# Side-chain changes in a minibinder against a putative restriction endonuclease domain

The target was a bacterial protein containing a putative restriction endonuclease domain: MSAGFVTAADLQLQLGGIPLERIRLVPPPGMATDDDAMEVKDREGRTCEVIDGVLVEKAMGVFESRLAIVLAYFIERYLDSHDLGIALGADGLVRISATRSRAPDVSFVKWSKLPNRKFPAAPVPNLVPDLAVEVLSRDNTRAEMDAKLDDYFTAGVRAVWIIDPKRESAEVYESRHSSLTIGMDGTLVADGLLPGFQLSMRELFDRAGNR

The starting design was a 72-residue minibinder: GAEALARLLAELIEAAAKHPENESIVEEAVRYATRRGERHPGDIPRLIRWVRKLVERVRRGIDAAIHLILPN

Modelled complex:
Amino acid sequence: MSAGFVTAADLQLQLGGIPLERIRLVPPPGMATDDDAMEVKDREGRTCEVIDGVLVEKAMGVFESRLAIVLAYFIERYLDSHDLGIALGADGLVRISATRSRAPDVSFVKWSKLPNRKFPAAPVPNLVPDLAVEVLSRDNTRAEMDAKLDDYFTAGVRAVWIIDPKRESAEVYESRHSSLTIGMDGTLVADGLLPGFQLSMRELFDRAGNR
Amino acid sequence: GAEALARLLAELIEAAAKHPENESIVEEAVRYATRRGERHPGDIPRLIRWVRKLVERVRRGIDAAIHLILPN
């Protein structure tokens, strides 16, 4: 029972105050599907998330992309000796609920969610990662991140990391309302998901910054 | 119907030719409505209502990107 008319300002507020440039007007908000997100990706190379029928373009700068790939490297290096699952990068759009499809900047998926250790054939699979990582960019807002946290934990994601390159810190969530903030002297751990995984925040940032 | 949607899309293209500021969004809208109508014919009535509203705005010279129009 959607309204027959919604202003751009109303939609922007509902999406957490993100820049209007990230909100696609076609398909009309409320009608977008995973197929529409894939069409945009095929035609324009832009990754969009699907939020209650709205296509929202991902915000990602060069350094945020570098941080994400370095983090994925450290997770995959750990997985070389701990055969627990796989890491996914920023363009892996996954359907986490009936109305929400997300593309975390890095994610980890246990083998138990990948039958026969194979990727689902669908371009946007029904797949809830066990770990979701978001690397903040200047176009993200706190309200947007809160909505992502709600989506991930409601869907059954076991841990979420929000990495803030500007503050050189991370918020580590093990449930929606239980988090720790760590700085450059802290260590990323996920004892319930990645036993023995330890990654120094300083090591992560030094490697991403080519130091 | 599918024929009615096709006629409206032709009207939209024609209207956009007189208002170049809307050409990009109109091209995207035509592509979307065509694809969606073919893959999901049950959505054609919603697409018709949406495209008709978009034709009206483009004909009046209103920048479609400023105001969102949601299908009923």

The site centred on a largely nonpolar target loop running from R24 to M31, flanked by a strand (F5 to T7) and by charged helical residues, including D35, D36 and E39. The binder's second helix set I25, E28 and Y32 against the loop and pointed arginines toward the charged patch. Its third helix contributed R46 and W50, and its C-terminal strand and tail added L68, L70 and P71.

All structures and outcomes here were computed predictions, not laboratory measurements. Each variant was made by changing the working design, meaning the best binder so far, and was compared with it.

(1) The variant with L to V at position 68 showed a predicted gain in affinity. Leucine had rested against target T7, A8, L11, L25 and P29. Valine kept A8, L25 and P29 and formed a backbone hydrogen bond with target V6, while binder L70 formed another with target G4. The smaller, beta-branched side chain probably let the binder's strand lie close enough to pair with the target's. This became the working design.

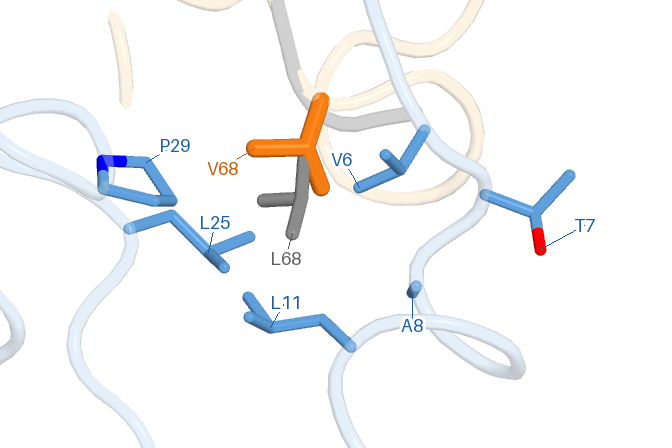
L to V at position 68, with the old side chain in gray, the new one in orange, and target V6, T7, A8, L11, L25 and P29 in blue. Throughout, dashed lines are the polar contacts of just the one model drawn; a bond that most other predictions lack is treated as absent in the text.

(2) Next came E to V at position 28, which was predicted to worsen binding greatly. Glutamate had formed a salt bridge with target R24 and touched V26, though it also lay near the like charge of target E44. With valine, the binder could not be placed reliably. The pairing with R24, which valine cannot supply, may have mattered more than any repulsion. E28 was kept.

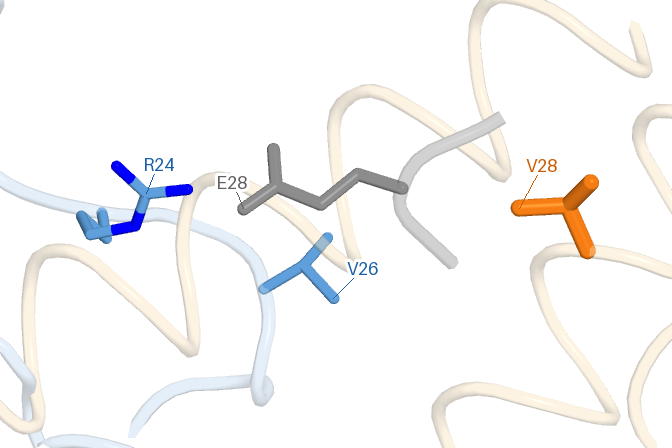
E to V at position 28, overlaid on the earlier design's pose, with target R24 and V26.

(3) With A to S at position 29, the modelled grip on the target was about as tight as before. Both side chains only grazed target V26, so the added hydroxyl apparently had little to gain or disturb. The change was not carried forward.

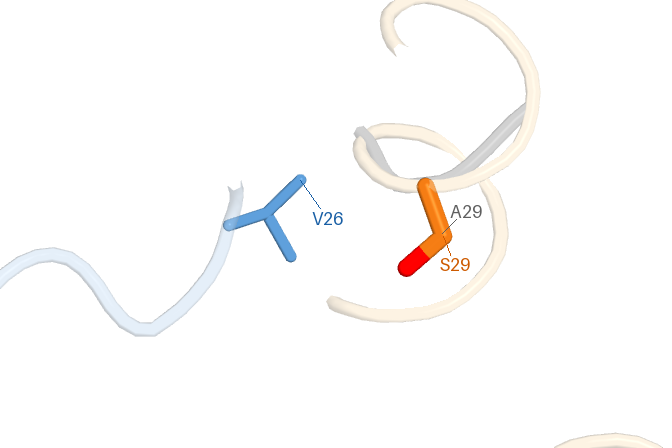
A to S at position 29, beside target V26.

(4) The predicted outcome of R to K at position 35 with V to T at position 68 was a large loss of binding. Lysine made a salt bridge with target E39, against which arginine had rested. Threonine, however, held no stable contact, the binder shifted, and the backbone bonds from binder I66 to target A8 and binder L70 to target G4 disappeared. Threonine resembles valine in shape, but its hydroxyl may suit this nonpolar patch poorly. Neither change was tested alone, and neither was kept.

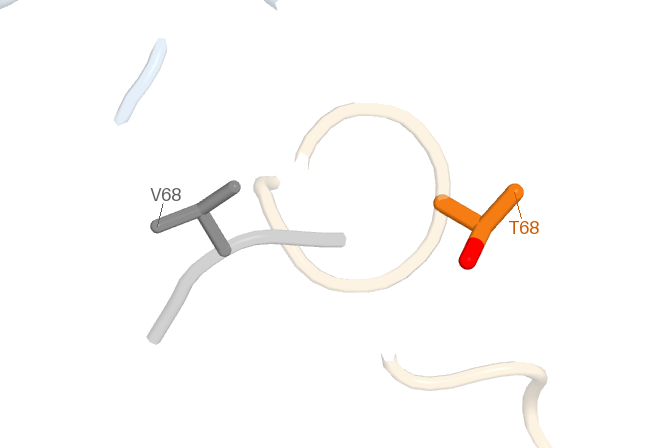
V to T at position 68, with the old binder overlaid on the new pose and no target residue near enough to draw.

(5) The variant with V to F at position 68 showed a loss in computed affinity. The ring reached target A8, L11, L20, I23 and L25, but the backbone bonds to target G4, V6 and A8 were lost. A bulky side chain seemed to prop the strands apart, a cost that its new nonpolar contacts did not repay. Valine stayed.

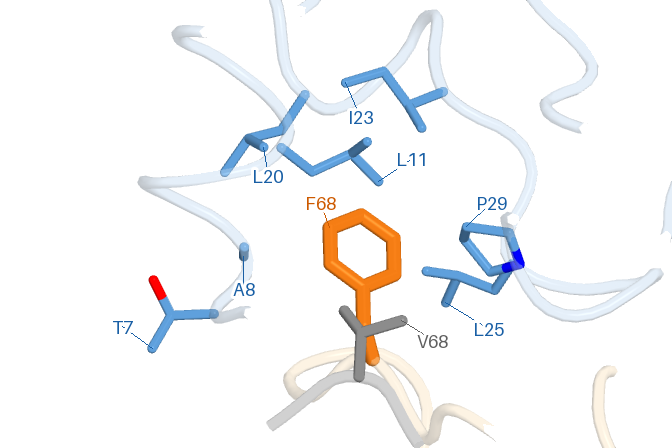
V to F at position 68, among target T7, A8, L11, L20, I23, L25 and P29.

(6) Combining E to N at position 28 with V to F at position 68 was expected to weaken binding severely. No dependable pose emerged, so the new contacts could not be read. The loss exceeded that from phenylalanine alone, which suggested a further cost when neutral asparagine replaced the charged partner of target R24. Both changes were dropped.

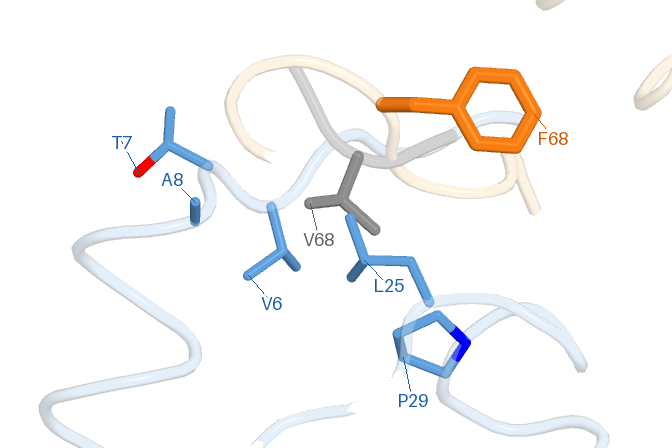
V to F at position 68, with target V6, T7, A8, L25 and P29.

(7) With R to W at position 57, the predicted grip was looser than before. Arginine and tryptophan both lay against target F5, and binder V68 even added a contact with target T7. These contacts did not explain the loss, and the working design was unchanged.

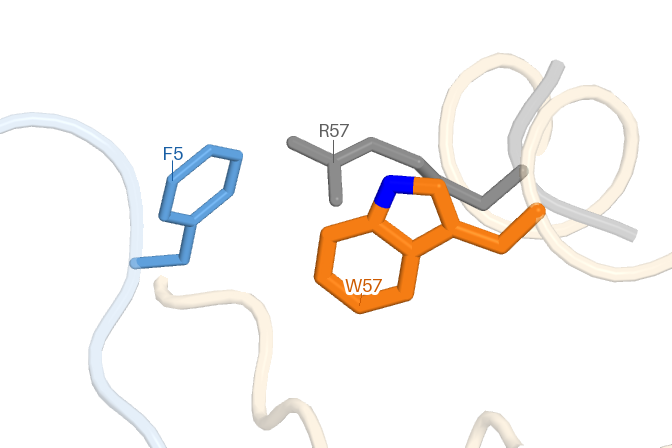
R to W at position 57, beside target F5.

(8) The computed outcome of I to F at position 25 with V to P at position 68 was a loss of binding. Phenylalanine kept isoleucine's contact with target V26 but lost target L25. Proline touched only target L25, and the backbone bonds to target G4, V6 and A8 were gone. Proline has no backbone NH to donate, which could explain the broken pairing, although its effect was not isolated. Neither change was retained.

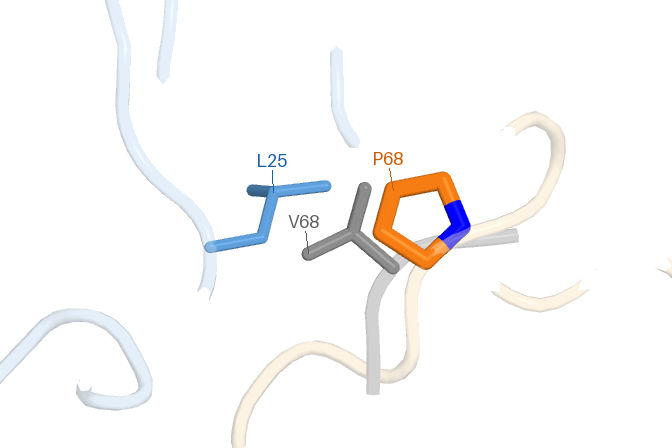
V to P at position 68, with the old binder overlaid on the new pose, near target L25.

(9) The variant with L to A at position 47 showed a large drop in predicted affinity. Leucine had only brushed target M31, and alanine made no lasting contact, while binder Y32 picked up M31. Such small differences did not account for the result. Leucine may instead have supported the binder's own fold, and it was kept.

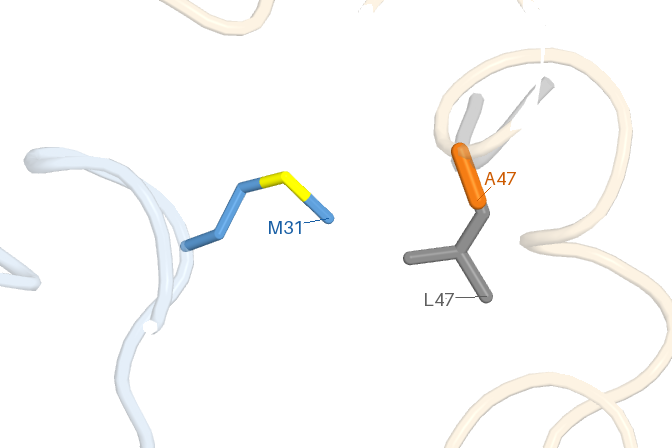
L to A at position 47, near target M31.

(10) Then came Y to W at position 32, which was predicted to improve binding. Tyrosine had lain against target V26, P27, P28 and D36. Tryptophan preserved the loop contacts, extended to target M31 and formed a hydrogen bond with D36. Its indole plausibly suited this spot by offering a broad face to the prolines and an NH to the carboxylate. W32 joined V68 in the working design.

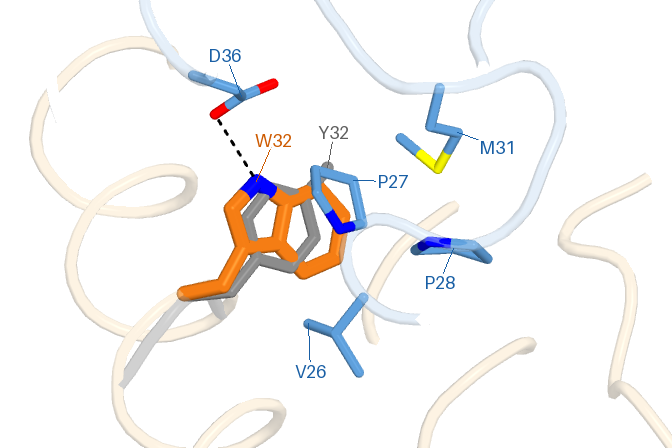
Y to W at position 32, with target V26, P27, P28, M31 and D36.

(11) With W to M at position 32 and R to K at position 35, the modelled grip was far looser. Tryptophan had covered the target loop and bonded to D36, and arginine by now had a salt bridge with target E39. The variant had no trustworthy placement. Flexible methionine lacks both the flat ring and the hydrogen bond donor, but lysine could also have contributed, since both variants containing K35 fared much worse. The pair was set aside.

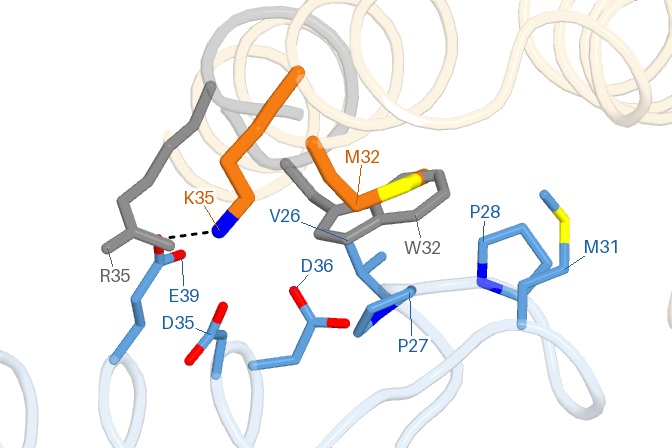
W to M at position 32 and R to K at position 35, with target V26, P27, P28, M31, D35, D36 and E39.

(12) The expected outcome of A to K at position 64 with N to D at position 72 was a loss of binding. Lysine, like alanine, only skimmed target L25, while aspartate lost asparagine's faint contact with target G4. Both changes put charge into binder loops at the edge of the interface, but the contacts offered no clear cause. Neither was adopted.

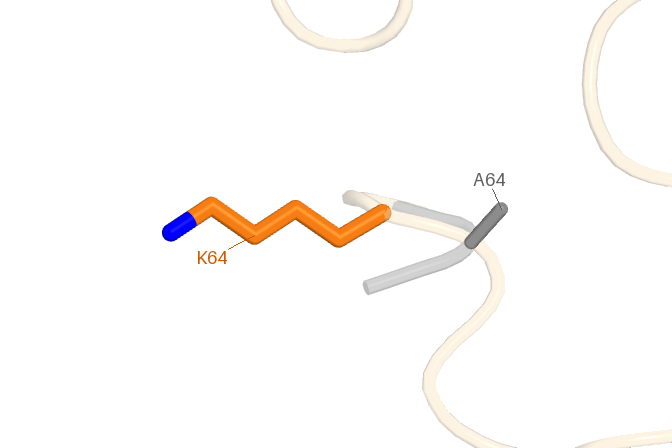
A to K at position 64, with the old binder overlaid on the new pose and no target residue within drawing range.

(13) The variant with R to M at position 31 and L to Y at position 70 showed a predicted loss in affinity. Methionine removed a like charge near target R43 but scarcely reached that residue. Leucine had bonded to the backbone of target G4 and nestled against G4, F5, V6 and P29, whereas tyrosine met only target A3 and V6. Binder I25 and V68 also lost contact with target L25, and V68 lost its packing against target V6. The larger ring may have unsettled the strand, though the two changes could not be judged separately. Both were discarded.

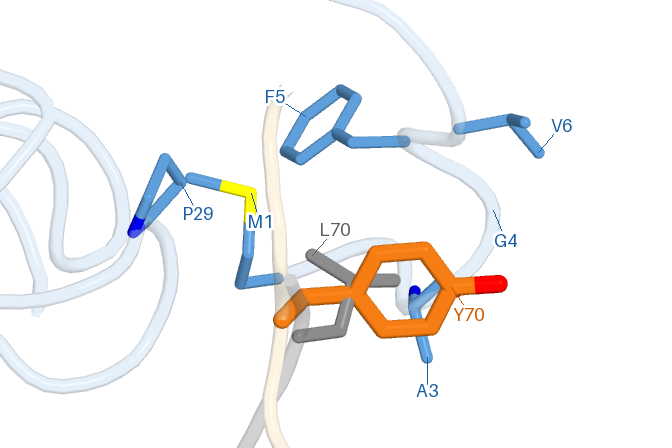
L to Y at position 70, with target M1, A3, G4, F5, V6 and P29.

(14) Pairing R to F at position 57 with I to P at position 69 was predicted to strengthen binding. Phenylalanine lay against target F5, as arginine had. Proline kept isoleucine's glancing contacts with target G4, F5 and P28 but not P29, and binder W50 regained a contact with target V26. Phenylalanine may have fitted beside F5 better than the bulkier tryptophan did, or proline may have stiffened the strand at a position whose NH was not needed for pairing with the target. Neither could be credited alone, and both entered the working design.

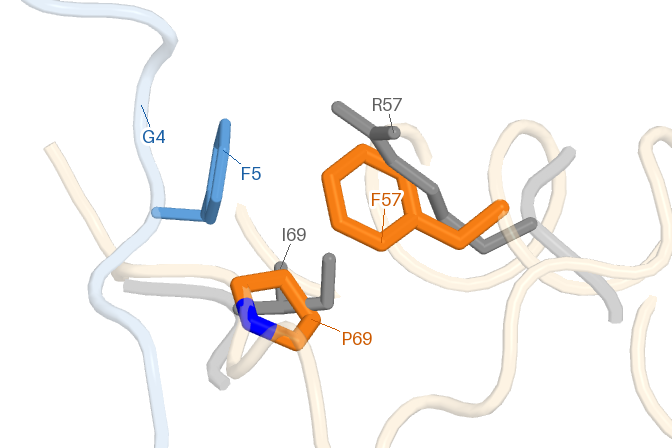
R to F at position 57 and I to P at position 69, with target G4 and F5.

(15) With I to F at position 25 and I to V at position 66, the computed grip was neither appreciably tighter nor looser. Phenylalanine touched target L25 and V26, just as isoleucine had. Valine preserved the bond to target A8, which ran through the backbone and so needed no particular side-chain atom. The working design stayed as it was.

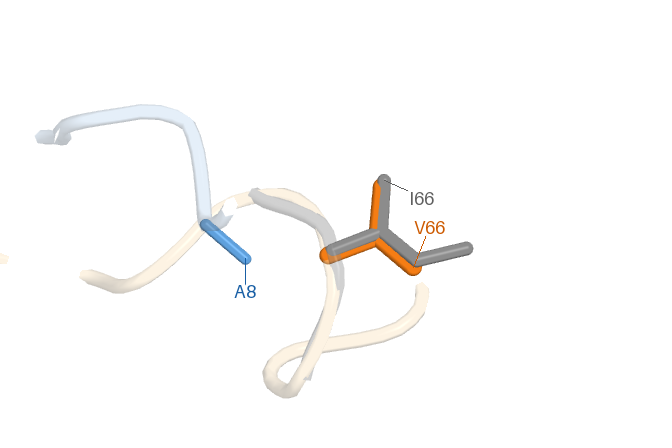
I to V at position 66, beside target A8.

The best design overall was variant 14, which carried W32, F57, V68 and P69 and had a confidently modelled interface. Its predicted binding was far better than that of the starting design, and its sequence was: GAEALARLLAELIEAAAKHPENESIVEEAVRWATRRGERHPGDIPRLIRWVRKLVEFVRRGIDAAIHVPLPN

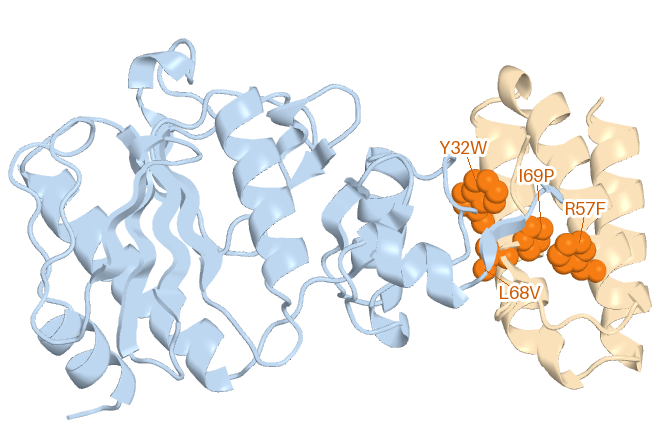
The whole final complex, with the target in pale blue, the binder in pale orange and the side chains that differ from the start as orange spheres.

Taken together, the predictions favored a binder that paired with the target's strand and covered its nonpolar loop. The pairing ran from the backbones of binder positions 66, 68 and 70 to target A8, V6 and G4. It fared best with small, nonpolar valine at 68 and with leucine retained at 70. Over the loop, the preference was for tryptophan at binder position 32, which also bonded to target D36, accompanied by nonpolar side chains at 25 and 50. Complementary charges bordered this patch, with binder E28 facing target R24 and binder R35 facing target E39. Binder F57 and P69 were favored as a pair.

The predictions argued against bulk at binder position 68, loss of the acid at 28, tryptophan at 57, and trimming L47 to alanine, however little that leucine touched the target. Threonine or proline at 68, methionine at 31 or 32, lysine at 35, tyrosine at 70 and new charges at 64 and 72 also looked unfavorable, but less certainly, because each appeared only alongside another change.